# Shaping a helical minibinder against the sheet of CyaY

A β-sheet face poses an awkward chemical problem for a helical binder, which must cover exposed nonpolar groups without stranding the polar side chains and backbone among them. The site considered here, on the iron-sulfur cluster assembly protein CyaY of Verminephrobacter eiseniae, mixes tryptophan, methionine and small residues with amides and basic side chains.

Target sequence: MTDLEFMDHAEKLLLAVERSCDRINETTDADLDSQRSGGMLTLVFPNRSQIVINLQKPLHEVWMAARSGGYHYRFDGHAWQDSKGAGEFFACLGRDATVQSGRPLQFAA

Starting 79-residue minibinder: SFKEKEKVKKALKEFKKKAEKTKDPDKLMPAAVKILSIVGKDPELKEMFKKILRELKVVHRNDPELKRVLNMFLDLASN

Computed backbone of the complex, before any changes:
Amino acid sequence: MTDLEFMDHAEKLLLAVERSCDRINETTDADLDSQRSGGMLTLVFPNRSQIVINLQKPLHEVWMAARSGGYHYRFDGHAWQDSKGAGEFFACLGRDATVQSGRPLQFAA
Amino acid sequence: SFKEKEKVKKALKEFKKKAEKTKDPDKLMPAAVKILSIVGKDPELKEMFKKILRELKVVHRNDPELKRVLNMFLDLASN
Repeated sequence: MTDLEFMDHAEKLLLAVERSCDRINETTDADLDSQRSGGMLTLVFPNRSQIVINLQKPLHEVWMAARSGGYHYRFDGHAWQDSKGAGEFFACLGRDATVQSGRPLQFAA
Repeated sequence: SFKEKEKVKKALKEFKKKAEKTKDPDKLMPAAVKILSIVGKDPELKEMFKKILRELKVVHRNDPELKRVLNMFLDLASN
């Protein structure tokens, strides 16, 4: 996978997270705050806890920093999978966001 | 409040001590995210966090992955 192919797939991931946040805020009172700066996307919950998503272009990885741990996702041609087997990115994000916000939240590609 | 701010300063010092000894970027990330949430938008506390992150880059200067984590949070704290 080239750097350009990585960035294309990774930008789609970030846009999908942003779309999920918009949908959640439009259909619930969850009040998620998403902040984007380049390859960095931060989710802030009303209780101030945060999840940070960051693109690591030299590694062709997407990193997620959550209260539960740090995770490294690689694109396998279909989905973003954690290198240590924690699962698919959007499922993991939903799980950690649910724990950190205290309400069920789902994210999708 | 002064009491809440002093508690955050103490948490920052404890974060620095633990982060100086860690060799695991996957433990550094959640620790830094926790600090980020309690520092909030306070300019003094943000500057303290950034100073600690810069000092940690010196401590871990020979570990590229730990430096990538530290740079990630430096960028975040600078916004």

All structures and outcomes below came from computation, and none from experiment. Each step altered the best design so far, and its changes were carried forward only where stated. Changed residues always belong to the binder, and their contact partners to the target.

## Step 1: D26N/P30L

In helix 2, D26 made a backbone hydrogen bond with target G70, a hydrogen bond to H72 and a salt bridge with K84, while P30 lay against R67 and G69. The predicted effect of D26N/P30L was strongly negative. No reliable binding arrangement emerged. Lost charge or leucine's bulk could have been responsible.

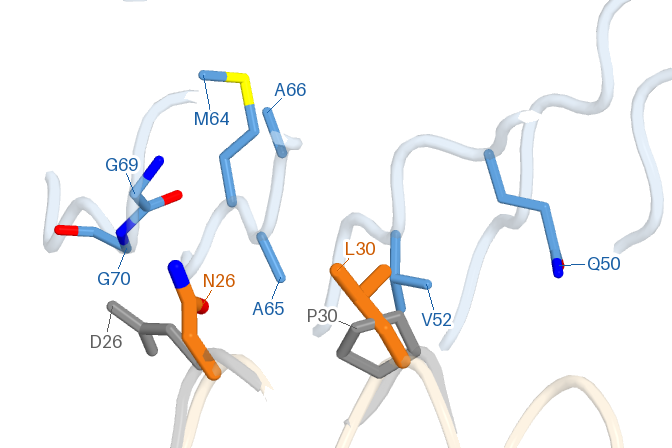
D26N/P30L with the old binder overlaid on the new pose, old side chains gray, new ones orange and target residues, including A65 and G70, blue. Here and below, any dashes link polar atoms that lie close in one sampled model; a bond that most other predictions lack is treated as absent in the text.

## Step 2: P30A/S37G

P30A/S37G replaced the proline resting on target R67 and G69 and a serine grazing R48, S49 and Q50. Predicted affinity increased slightly, and both changes were kept. A30 retained only G69, while binder V33 gained target A66 and binder M72 lost M40. A smaller residue may have let helix 2 settle against the target loop.

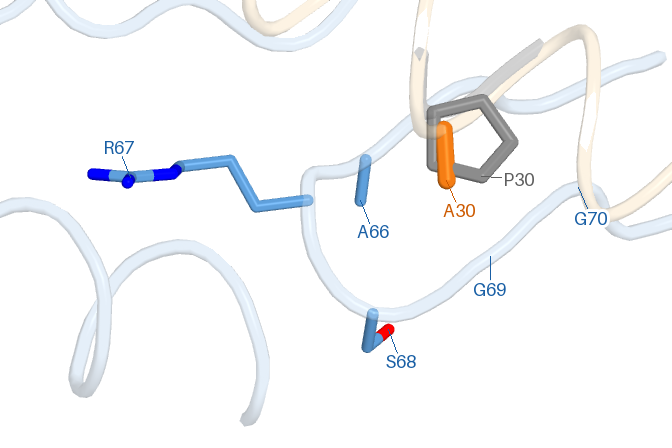
P30A beside target R67, S68 and G69.

## Step 3: E6M/T22I/K67I

These changes fell in helix 1, a loop and helix 4, at positions without persistent target contact. They were predicted to be neutral. The new side chains also stayed off the target, which probably explains the tolerance, although hydrogen bonds to target R48 and Q56 appeared elsewhere.

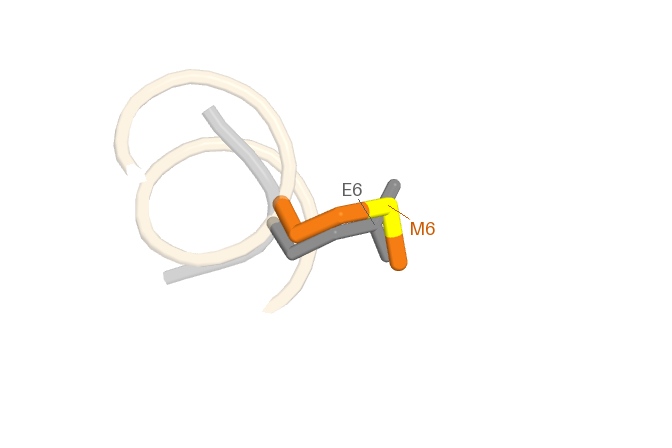
E6M, with no target residue near enough to draw.

## Step 4: V69M/F73M/D75I

In helix 4, V69 rested on target W63, while F73 and D75 only brushed A65 and M40, respectively. Replacing all three was computed to be highly unfavorable. The binder could not be placed with confidence, so crowding at W63 and loss of aromatic support remain conjectures.

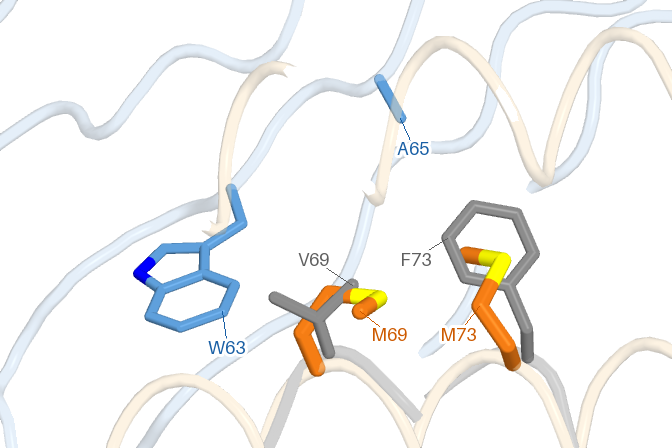
V69M/F73M near target W63 and A65.

## Step 5: A31L/G37S/L76A

In helix 2, A31 had no lasting contact and G37 skimmed target R48 and Q50; in helix 4, L76 covered M40 and V52. The variant scored above the best design so far and replaced it. A76 kept only M40, binder F73 settled onto target A65, L31 stayed off the target and S37 remained marginal. Shortening residue 76 may have reseated helix 4, but no change was isolated.

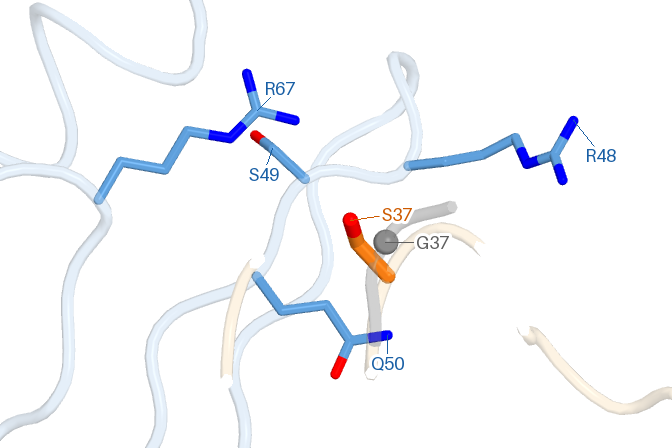
G37S beside target R48, S49 and Q50.

## Step 6: K18R/S37G/I38K

Binder K18, in helix 1, and I38, in helix 2, lacked stable contacts, and S37 grazed target R48, S49 and Q50. Predicted affinity was essentially unchanged. Neither new basic residue found a partner and G37 stayed peripheral, suggesting that these positions contributed little.

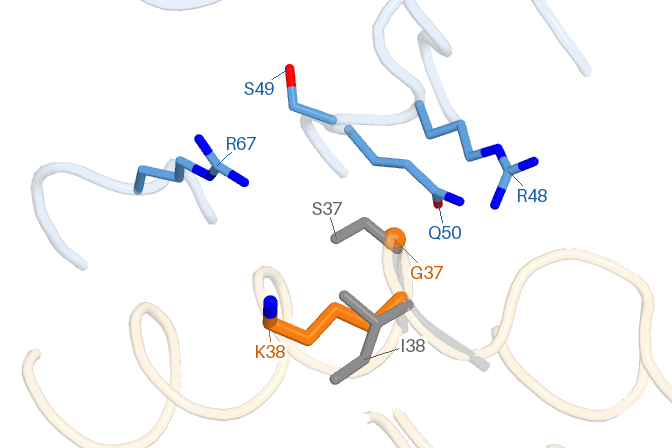
S37G/I38K near target R48, Q50 and R67.

## Step 7: K34D/S37Q/F73V

K34, in helix 2, lightly touched target R67, S37 skirted R48 to Q50, and F73 lay on A65. Changing them together was predicted to be severely deleterious. D34 formed a salt bridge with R67, and Q37 hydrogen-bonded to R67 and the N47 backbone. However, V73 lost contact, binder V33 and L36 left target Q50, and D26 lost its backbone bond to G70. New peripheral bonds apparently could not offset a disturbed center.

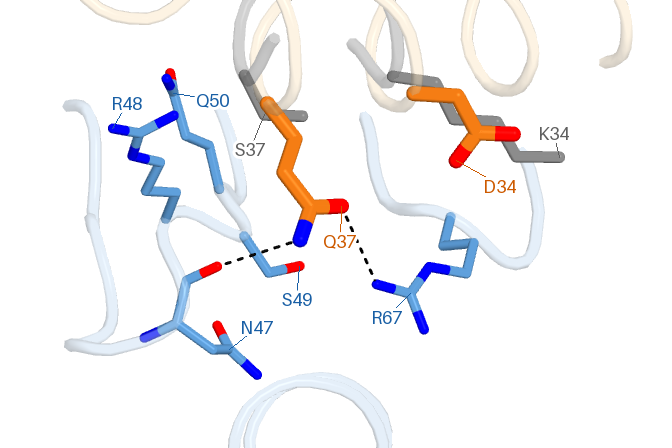
S37Q/K34D with target N47, R48, S49 and R67.

## Step 8: A32S/S37G

In helix 2, A32 had no regular partner, and S37 was at the fringe of target R48 to Q50. The variant scored level with the best design so far. S32 remained unengaged; binder I38 gained a backbone hydrogen bond to R48 while E65 left W63, perhaps an even exchange.

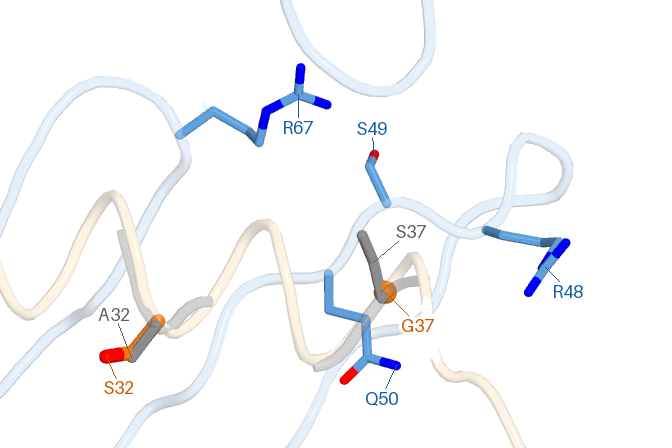
S37G/A32S near target R48, S49 and Q50.

## Step 9: M48A/D75Q/N79Q

Binder M48, in helix 3, made no sustained contact, D75 brushed target M40, and terminal N79 hydrogen-bonded to the target's S37. The predicted effect was negligible. Q75 lay against M40, Q79 bonded to T42 instead, and binder E4 paired with target R48. Such polar contacts may yield little because water competes for them.

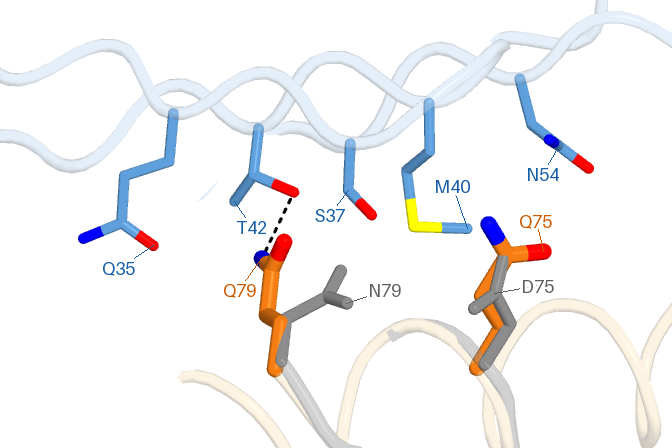
N79Q/D75Q beside target S37, M40 and T42.

## Step 10: D26T/M29L/E65W

D26 engaged target G70, H72 and K84, nearby M29 spanned W63, A65 and G70, and E65 met W63 from helix 4. Predicted affinity decreased sharply with these changes. No dependable pose was obtained. Threonine lacks the charge and leucine lacks methionine's flexible reach, so either might have unseated helix 2.

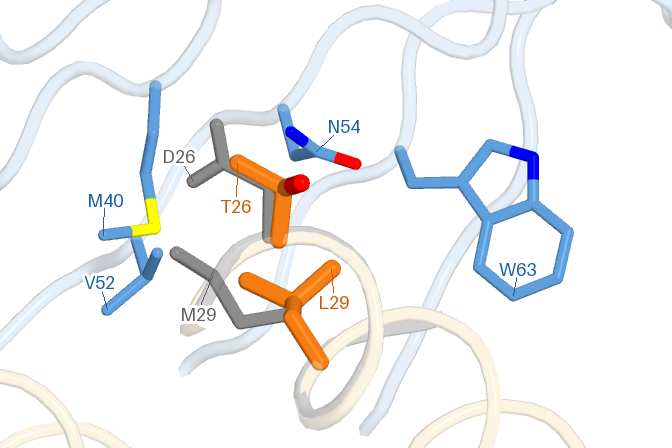
M29L/D26T with the old binder overlaid on the new pose, showing target M40, V52, N54 and W63.

## Step 11: D26S/M72Q/D75M

This step replaced D26, partner of target G70, H72 and K84, along with M72, which lay across V52 and N54 from helix 4, and D75 near M40. It scored far below the best design so far. S26 held G70 but neither H72 nor K84, Q72 kept methionine's neighbors, and M75 reached M40. Losing the carboxylate and placing an amide against nonpolar V52 were both plausible costs.

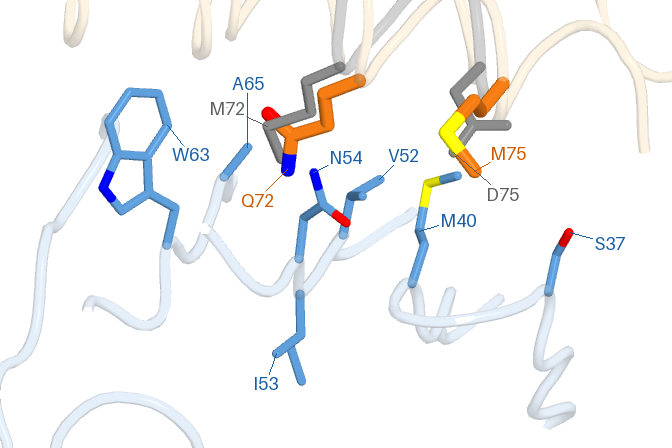
M72Q/D75M with target M40, V52 and N54.

## Step 12: A30V/V33Q/R68S

A30 touched target G69, V33 sat on Q50, A65 and A66, and R68, in helix 4, lay along L59 and W63. The combined change was computed to be very unfavorable. V30 kept G69, but Q33 lost Q50, S68 lost L59, and binder D26 lost its backbone bond to G70. Larger residues may have lifted helix 2, while serine offered less covering surface.

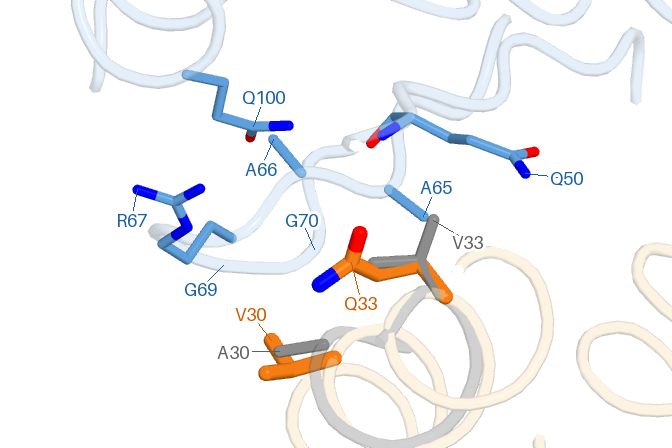
V33Q/A30V beside target Q50, A65, A66 and G69.

## Step 13: A30P/D75M/A76L

A30 rested on target G69, while A76 and, faintly, D75 met M40. The predicted effect of replacing them was negative. P30 regained R67, L76 regained V52 and M75 hardly engaged, while binder V33 and F73 both left target A65. Close seating on A65 may have mattered more than the added contacts.

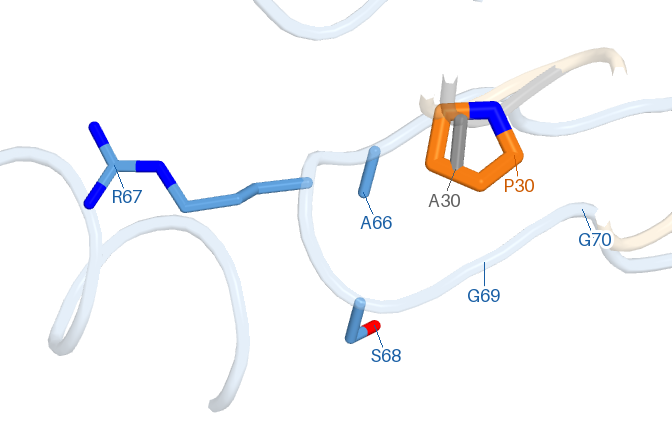
A30P against target R67, S68 and G69.

## Step 14: K34E/S37G/A76L

K34 and S37 made glancing contact with target R67 and R48 to Q50, respectively, and A76 touched M40. This combination was predicted to be neutral. E34 formed a salt bridge with R67, the G37 backbone bonded to R48 and L76 added V52, but binder F73 left A65. Gains and losses may have cancelled, so leucine at 76 was not invariably costly.

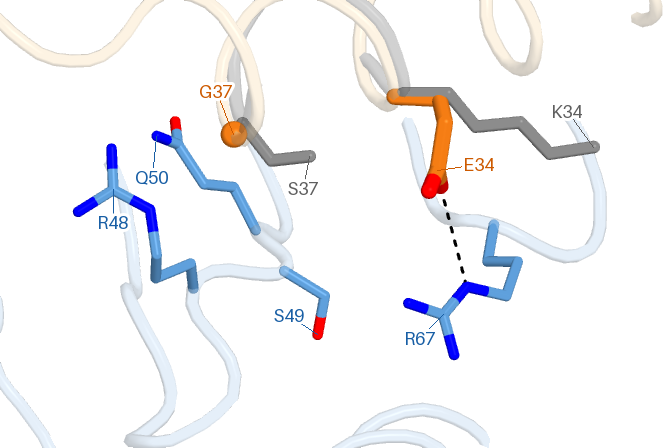
S37G/K34E with target R48, Q50 and R67.

## Step 15: V33F/L36T/D75I

V33 occupied the patch formed by target Q50, A65 and A66, L36 leaned on Q50 a turn later, and D75 grazed M40. Predicted affinity decreased greatly. F33 added R67 and I75 met M40, but T36 nearly lost Q50, binder D26 came off G70 and F73 left A65. The new ring may have wedged the binder away from the sheet.

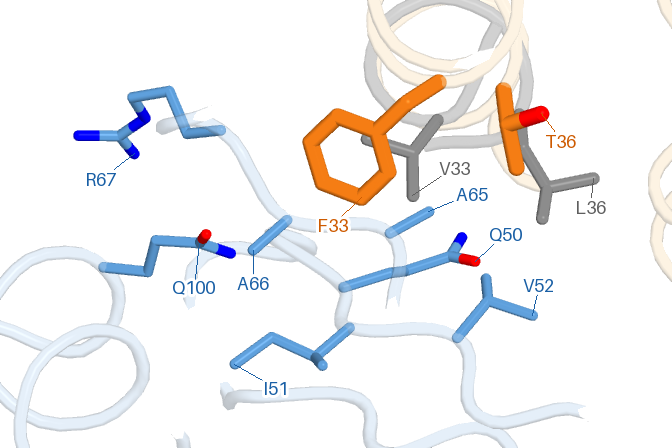
V33F/L36T near target Q50, A65, A66 and R67.

## Step 16: A30W/V33Q/S37W

Along helix 2, A30 met target G69, V33 met Q50, A65 and A66, and S37 bordered R48. These changes were predicted to be strongly deleterious. The binder's placement became uncertain, leaving no contacts to interpret, though excess bulk was a plausible cause.

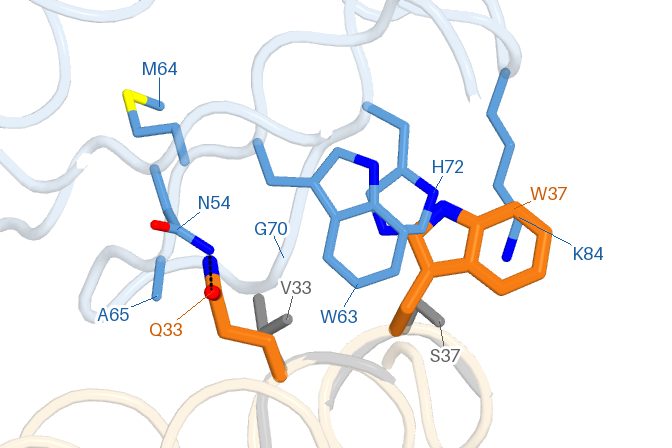
V33Q/S37W with the old binder overlaid on the new pose, showing target W63, A65, G70 and H72.

## Step 17: L36N/E65W

L36 lay against target Q50, and E65 against W63. Replacing both left predicted affinity about where it was. N36 hydrogen-bonded to Q50, and W65 covered L59 and W63. Both positions seemed adaptable, which pointed to D26T or M29L as the likelier liability in step 10.

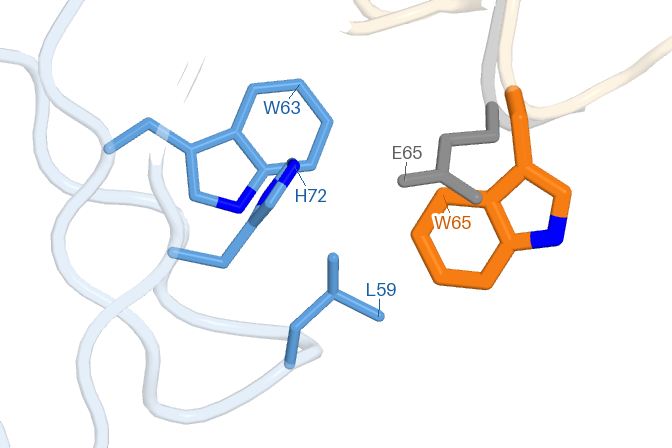
E65W beside target L59, W63 and H72.

## Step 18: S37G/L70F/D75K

Binder S37 skimmed target R48 to Q50; in helix 4, L70 had no consistent contact and D75 scarcely reached M40. The changes were computed to be slightly favorable and were kept. K75 lay on M40 and hydrogen-bonded to the backbone of target S37, and binder M72 gained W63. G37 remained marginal and F70 stayed off the target. Lysine's hydrocarbon stem and polar tip may have suited this edge, although its effect was not isolated.

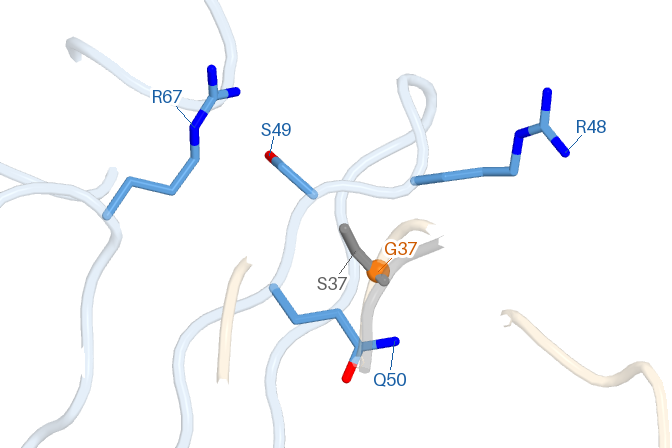
S37G near target R48, S49 and Q50.

## The resulting design: P30A/A31L/S37G/L70F/D75K/L76A

The best design overall arose from steps 2, 5 and 18. It scored far above the start, and its interface was predicted with confidence.

Final sequence: SFKEKEKVKKALKEFKKKAEKTKDPDKLMALAVKILGIVGKDPELKEMFKKILRELKVVHRNDPELKRVFNMFLKAASN

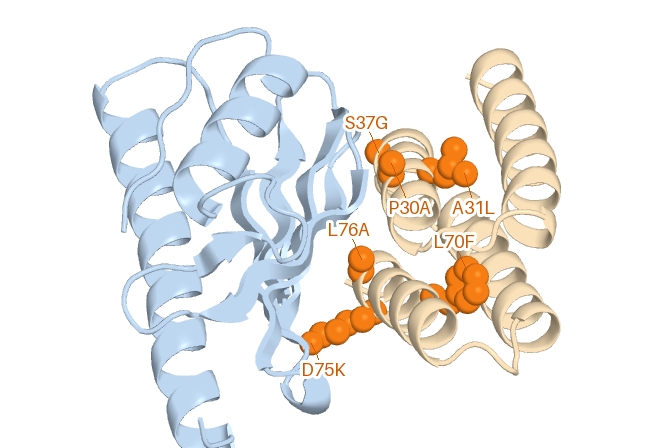
The whole final complex, with the target pale blue, the binder pale orange and side chains that differ from the start as orange spheres.

## What the target wants from a binder

On helix 2, the predictions favored aspartate at 26, joining target G70, H72 and K84, and methionine at 29, across W63 and A65. They preferred compact residues next, with alanine at 30 against G69 and valine at 33 over Q50, A65 and A66. Position 36 accepted leucine or asparagine, and 37 glycine or serine.

On helix 4, the favored designs surrounded target W63 with R68, V69 and M72, using arginine's long stem alongside nonpolar side chains, and accepted glutamate or tryptophan at 65. Binder F73 reached target A65, while K75 and a small A76 met M40.

The predictions argued against removing the charge at 26, enlarging 30 or 33, shortening 68 or 73, or making 72 polar, although each warning rests on combined changes. Extra peripheral salt bridges brought no evident predicted benefit. The best-scoring designs kept the backbone bond to target G70 and held both helices against the sheet around W63 and A65.